Engineer: The target is phosphoheptose isomerase from the Terrabacteria group: MHEEQVALGSPGVIYFDAITAALASRQLVLDAALVQLKLGATTLAEVAARLVETLRSRHKVLIAGNGGSAAGAQHLAAELIGRFKREREAYAVLSLTTDTAILTAVANDYGYQDVFARQVSGLGQPGDLLIAFSTSGESENLARAATVARKQRMVTIAVTGDRPSRLERLADLTVRVPAVDTALVQELHLVVTHLLCDIVESELAAWKEAAGS

The starting design is a 72-residue minibinder: GRYKEPNFGEFTRDELIILLAALMFRDYTDERDIYLSDEESADFVAEKKQEVKGLSIEELVRRIKGLVKKFN

Predicted structure:
């Protein structure tokens, strides 16, 4: 008999109904969230303007986040140093989430709460920008990074979920995505990331063309 | 404020329906300090879309403005 072989031949069929139901629900949730992001378009435009101005003025963008938001920080940095959709020069962007020697040394010697703040202290300069991704907006290590950024006359942008937060009170601008569930918040943070990349590339390219003329 | 100077002229009628339903969901969950699953959230929003789909654009905007003011 091929009973075991039939089971191997369709090992995932038992998950079909769960997957299709989840996708149907997710479709409705994401649709509602995207429309709500449109309601926040003025704030998104202000964030885009700050990001463009920082890079145009040859200042740095430092990005931080924890867990899935550390991957989000690295994603945004990769799009801006590499490229998103336009061939252009590299932009001055760095994720503070990547150097495991720095992270482990700072965590071991000073505490995990200081792993981003100490990097901001050493790398941040007046006019530089800190972008902090936090689903809760309550992470101590991001709050400490934002506090140091303020002392060093940097601008701080928080990108959070849809709740008032400590990070928002410390930041100069906050993008609240319209979700509280960590997974949905991080999905919407990626939507915002790609939106910003598209605008930044377009605006910086237009600025260089005008200046070159 | 949480929502700065929204331009409702940039929303289609269908988008206003979705927006009002989503804000009603947020109002409901905030008042009760609860979290709902994706399925429960989708069901709630779908029900509210059906409830408000017959409203005029003027009434949709009026109710949206009321909730935005409440959240700001």
């Amino acid at each position: 008999m091929h009973e075991e072989q039939v089971a191997l031949g369709s090992p995932g069929v038992i998950y079909f109904d769960a997957i299709t139901a989840a996708l149907a629900s997710r479709q409705l949730v994401l649709d509602a969230a995207l429309v709500q992001l449109k309601l926040g378009a003025t704030t998104l435009a202000e964030v885009a303007a700050r990001l463009v101005e920082t890079l145009r003025s040859r200042h740095k963008v430092l990005i931080a986040g924890n867990g899935g938001s550390a991957a989000g920080a690295q994603h945004l940095a990769a799009e801006l140093i590499g490229r998103f959709k336009r061939e252009r020069e590299a932009y001055a962007v760095l994720s503070l989430t990547t150097d495991t020697a720095i992270l482990t040394a700072v965590a071991n010697d000073y505490g995990y709460q200081d792993v981003f703040a100490r990097q901001v202290s050493g790398l941040g300069q007046p006019g530089d920008l800190l972008i902090a991704f936090s689903t809760s907006g309550e992470s101590e290590n991001l709050a400490r990074a934002a506090t140091v950024a303020r002392k060093q006359r940097m601008v701080t942008i928080a990108v959070t979920g849809d709740r008032p937060s400590r990070l928002e009170r410390l930041a100069d601008l906050t993008v609240r995505v319209p979700a509280v569930d960590t997974a949905l918040v991080q999905e919407l943070h990626l939507v915002v990331t790609h939106l910003l990349c598209d605008i930044v590339e377009s605006e910086l390219a237009a600025w260089k063309e005008a200046a070159g003329s | 404020g949480r929502y700065k100077e929204p331009n409702f002229g940039e929303f289609t009628r269908d988008e206003l329906i979705i927006l009002l339903a989503a804000l009603m969901f947020r109002d409901y969950t905030d008042e009760r300090d609860i979290y709902l699953s994706d399925e429960e959230s989708a069901d709630f929003v779908a029900e509210k879309k059906q409830e408000v789909k017959g409203l005029s654009i003027e009434e949709l905007v009026r109710r949206i403005k009321g909730l935005v003011k409440k959240f700001n």

How does it sit?

Analyst: All structures and binding changes here are computed predictions, not measurements. The binder's opening loop and first helix lie against a target helix, covering A32, V35 and L39, while binder K4 and E15 form salt bridges with target E46 and K38. The binder's second helix meets target S25, R26 and L28, and its own R26 pairs with D162 in a target loop.

Engineer: What does D38I do in the binder's second helix?

Analyst: It is expected to enhance affinity and is kept. The aspartate forms a salt bridge with target R26 but sits near the negative D181. Isoleucine gives up the bridge and packs against target S25, R26 and L184. Losing the repulsion and adding nonpolar contact probably outweighs the lost charge pair.

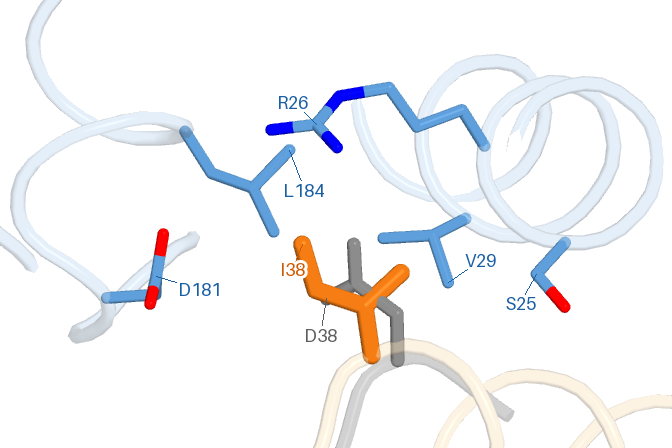
Binder D38I beside target S25, R26, V29, D181 and L184, with the old side chain gray, the new one orange and target residues blue. Throughout, dashed lines are the polar contacts of just the one model drawn; the text follows the consensus of the predictions, so the two can differ.

Engineer: And I18L, in the first helix?

Analyst: The calculation favors it, so it joins D38I. Both isomers touch target D31, A32 and V35, and binder I38 now also reaches target V29. The local contacts don't explain the gain, though leucine generally suits a helix better.

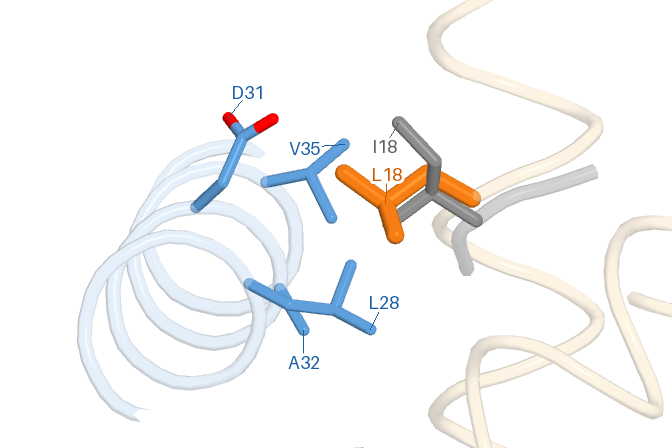
Binder I18L with target L28, D31, A32 and V35.

Engineer: How does R2Q fare in the opening loop?

Analyst: This mutant is disfavored, and arginine stays. In the best design so far, R2 forms a salt bridge with target D162, despite lying near the positive R176. Glutamine finds no stable partner here, and binder Y3 and F11 lose target L39, which suggests a loosened loop.

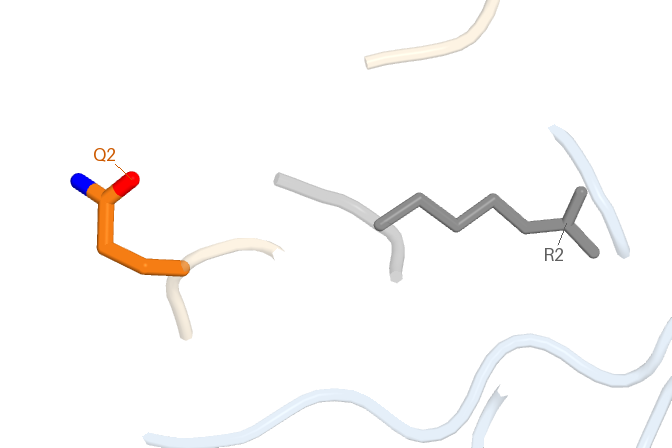
Binder R2Q, with the old binder laid onto the new pose and no target residue near enough to draw.

Engineer: What about K4T in the same loop?

Analyst: It is expected to reduce affinity and is dropped. Threonine still touches target T42, but lacks lysine's salt bridge to E46 and the backbone hydrogen bond to T42. Binder Y3 and F11 also come off target L39. The long, positive lysine seems to tether this loop.

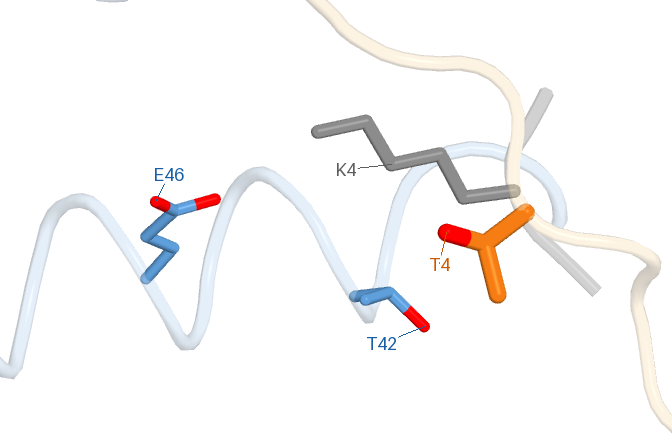
Binder K4T with target T42 and E46.

Engineer: Suppose F11Y, I38D and E39K come together.

Analyst: The calculation disfavors the set, so it is not kept. Tyrosine at loop position 11 holds target V35 and K38 but loses L39, and neighboring binder E10 loses its backbone hydrogen bond to K38. In the second helix, aspartate trades isoleucine's packing for the old bridge to target R26, while position 39 only grazes target S25 either way. Binder A22 gains contact with target A32. Lost packing is a plausible cause, but no single edit can be blamed.

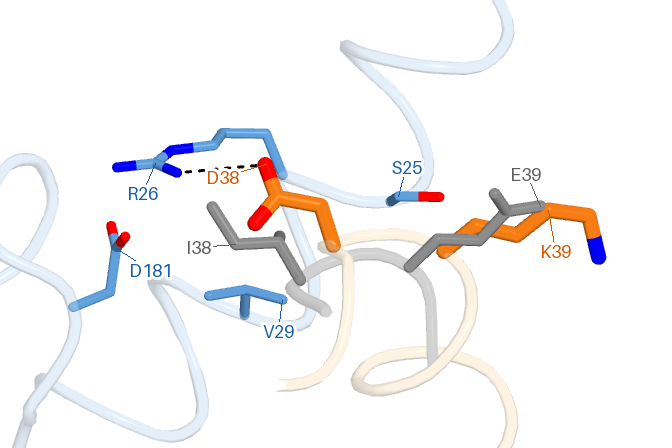
Binder I38D and E39K with target S25, R26, V29 and D181.

Engineer: What happens with E5N and R26K?

Analyst: Together they are expected to enhance affinity, and both carry forward. Loop position 5 hardly meets target T42 with either side chain. In the first helix, lysine keeps arginine's salt bridge to target D162, but loses the packing and the hydrogen bond to its backbone, and lies near the positive target R176. Elsewhere, binder I34 gains a backbone hydrogen bond to target R163. That may help, though the two edits' effects can't be separated.

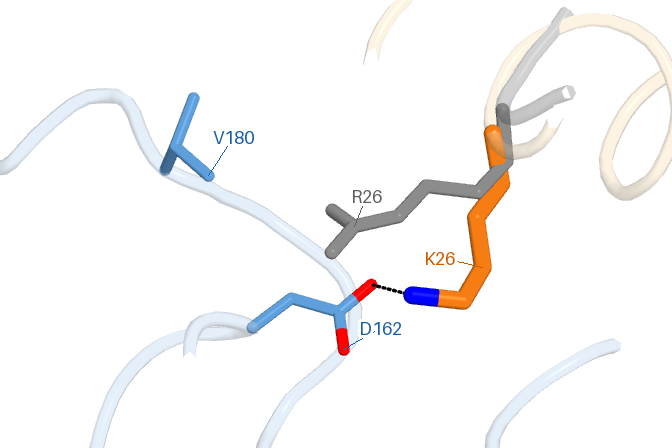
Binder R26K with target D162 and V180.

Engineer: And K49Q, in the second helix?

Analyst: Predicted affinity is about the same, so the best design so far stands. Both residues merely brush target L28, so the charge here probably matters little.

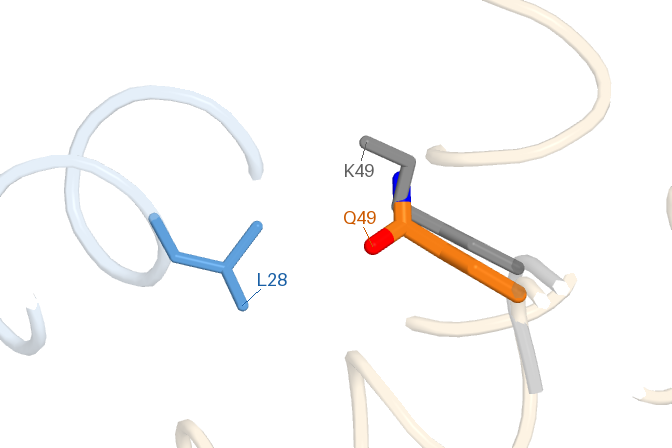
Binder K49Q with target L28.

Engineer: What does L19I do in the first helix?

Analyst: It is disfavored, and leucine is retained. Leucine spans target V35, Q36 and L39, whereas isoleucine reaches only V35. Binder L18 also loses V35, although K26 gains a hydrogen bond to the backbone of target D162. Isoleucine branches closer to the backbone, which apparently fits this surface less well despite its equal size.

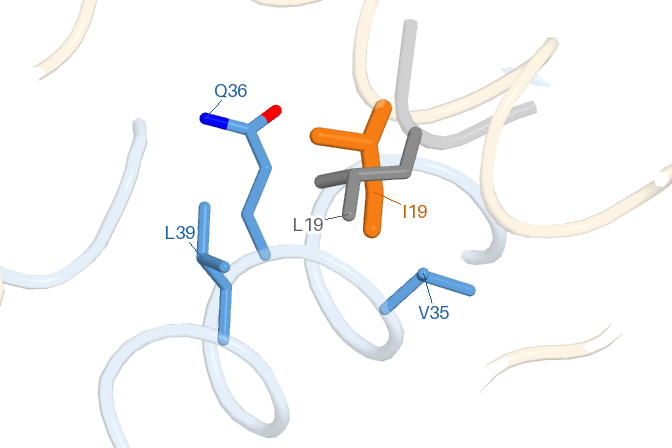
Binder L19I with target V35, Q36 and L39.

Engineer: How about L18F next door?

Analyst: That edit is expected to reduce affinity sharply and is discarded. The ring keeps target D31 and A32 but contacts L28 in place of V35. With leucine ahead of both isoleucine and phenylalanine, the site looks sensitive to shape, and a rigid ring may be too bulky.

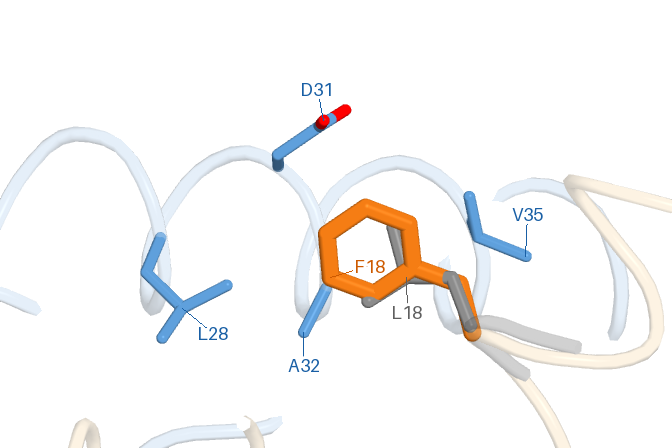
Binder L18F with target L28, D31, A32 and V35.

Engineer: What if R2Q, E39K and K49Q are combined?

Analyst: This mutant is favored by the calculation and becomes the best design so far. Arginine at position 2 puts a positive charge against target R176. Neutral glutamine keeps that packing and hydrogen-bonds to both target R176 and D162. Binder positions 39 and 49 stay at the fringe, near target S25 and L28.

The contacts point toward Q2, but R2Q alone is disfavored in the earlier background, before E5N and R26K, where arginine has a bridge to lose and glutamine finds no partner. Its value seems to depend on its surroundings, and the credit belongs to the three edits together.

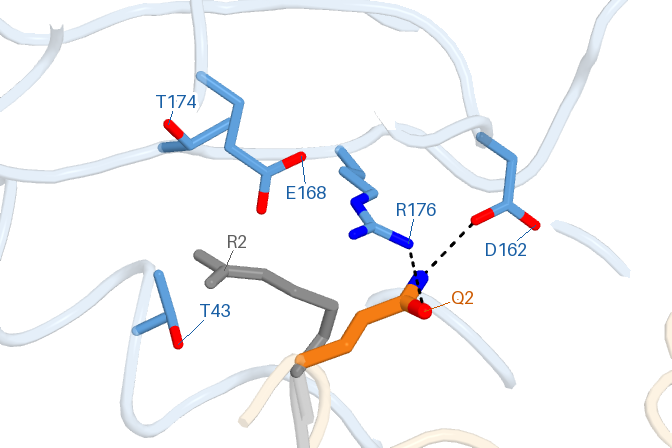
Binder R2Q with target T43, D162, E168, T174 and R176.

Engineer: And E10L, L19D and I38A together?

Analyst: They are strongly disfavored, and none is kept. Beforehand, binder E10 makes a backbone hydrogen bond to target K38, L19 covers target V35, Q36 and L39, and I38 rests on target S25, R26 and L184. The mutant can't be placed reliably, so its contacts are unknown. A charge facing a nonpolar patch and a shortened side chain at 38 could both hurt.

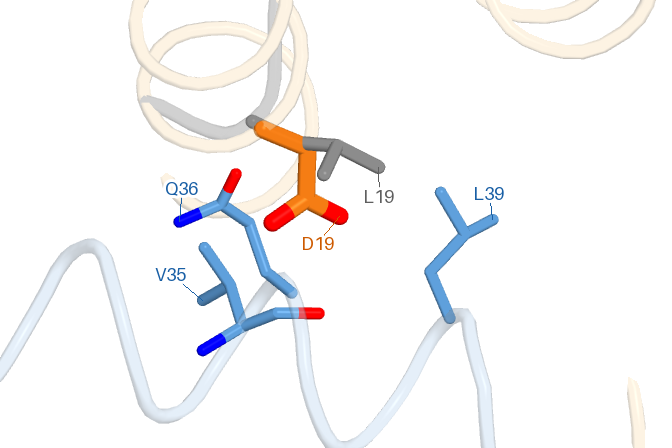
Binder L19D with target V35, Q36 and L39, the mutant laid onto the earlier design's pose.

Engineer: What comes of F11I, S41L and Q49V?

Analyst: The combination is expected to reduce affinity greatly and is set aside. Binder F11 lies against target K38 and L39, while isoleucine scarcely reaches K38. In the second helix, L41 gains packing with target V29, and V49 has no lasting contact. Binder Q2 loses its hydrogen bonds, and K4 its backbone bond to target T42. The ring may brace the whole loop, though F11I is not isolated here.

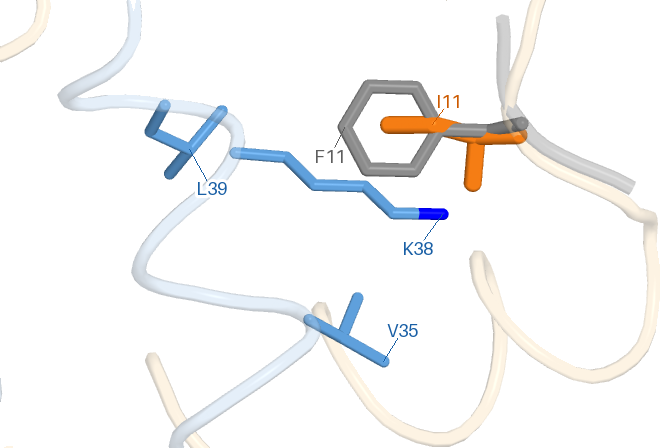
Binder F11I with target V35, K38 and L39.

Engineer: What does L19D do by itself?

Analyst: The calculation disfavors it heavily, so L19 stays. Leucine's fit against target V35, Q36 and L39 gives way to a complex with no trustworthy arrangement, probably because burying a carboxylate on that largely nonpolar surface is costly. This edit could account for the earlier result with E10L and I38A, though that doesn't show those two are harmless.

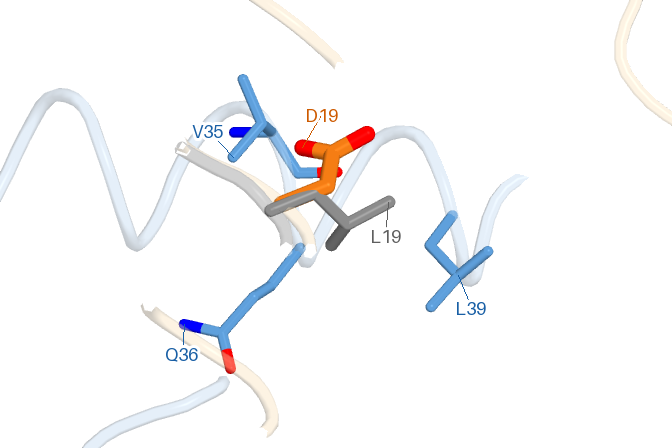
Binder L19D alone, overlaid on the earlier design's pose, with target V35, Q36 and L39.

Engineer: How does K4H compare?

Analyst: It is expected to reduce affinity and is not adopted. Histidine preserves both the packing and the backbone hydrogen bond with target T42, but the salt bridge to E46 goes, and binder L18 slips off target V35. This suggests that lysine's charge matters beyond the T42 contacts.

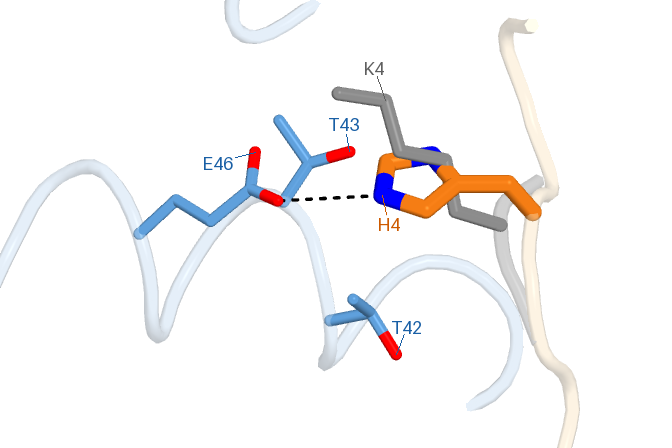
Binder K4H with target T42, T43 and E46.

Engineer: And K4F?

Analyst: It is strongly disfavored, and lysine remains. Phenylalanine leans on target L39 and T42 but makes neither the salt bridge nor the backbone hydrogen bond. Binder F8 and F11 lose target L39, and Q2 loses its bond to target D162. The new ring may displace the loop's own aromatic residues.

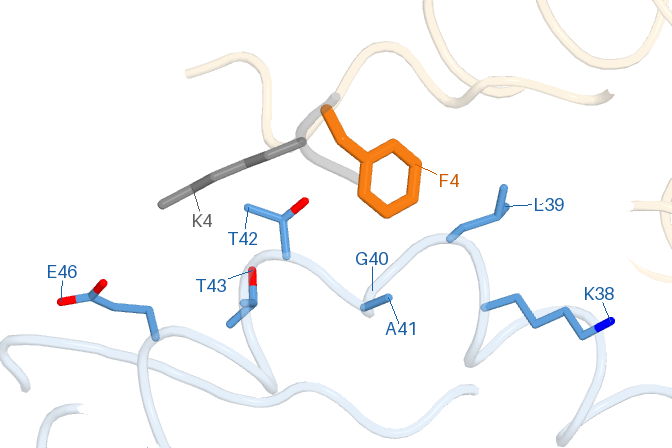
Binder K4F with target K38, L39, G40, A41, T42, T43 and E46.

Engineer: Which design is best overall?

Analyst: The one carrying R2Q, E5N, I18L, R26K, D38I, E39K and K49Q: GQYKNPNFGEFTRDELILLLAALMFKDYTDERDIYLSIKESADFVAEKQQEVKGLSIEELVRRIKGLVKKFN

The calculation favors it far above the start, and its predicted interface is confident.

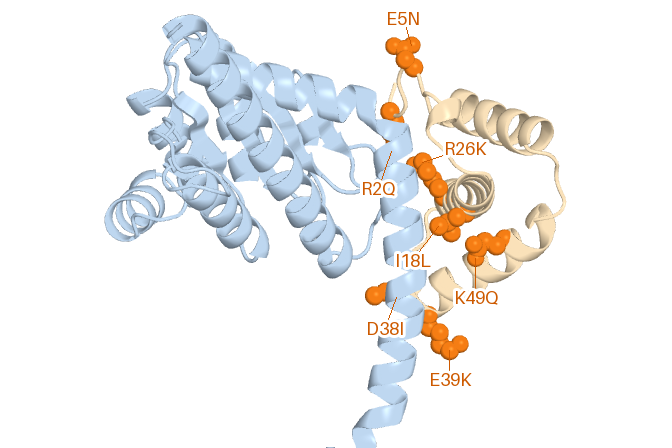
The whole final complex, target pale blue and binder pale orange, with side chains that differ from the start as orange spheres.

Engineer: So what does this target want from a binder?

Analyst: The predictions favor well-fitted nonpolar cover for the target helix bearing A32, V35 and L39, with leucines at binder positions 18 and 19 and probably phenylalanine at 11. They also prefer isoleucine to aspartate at binder 38, against target S25, R26 and L184.

Polar contacts surround that core. Binder position 4 does best with lysine, which reaches target E46, and binder E15 pairs with target K38. Binder Q2 and K26 engage target D162, with Q2 also bonding to R176, though each is favored only alongside other edits. Binder D30 and D33 pair with target R163, but no mutant tests them.

The predictions argue against a negative charge or early branching at binder 19, a bulky ring at 18, and giving up the positive charge at 4.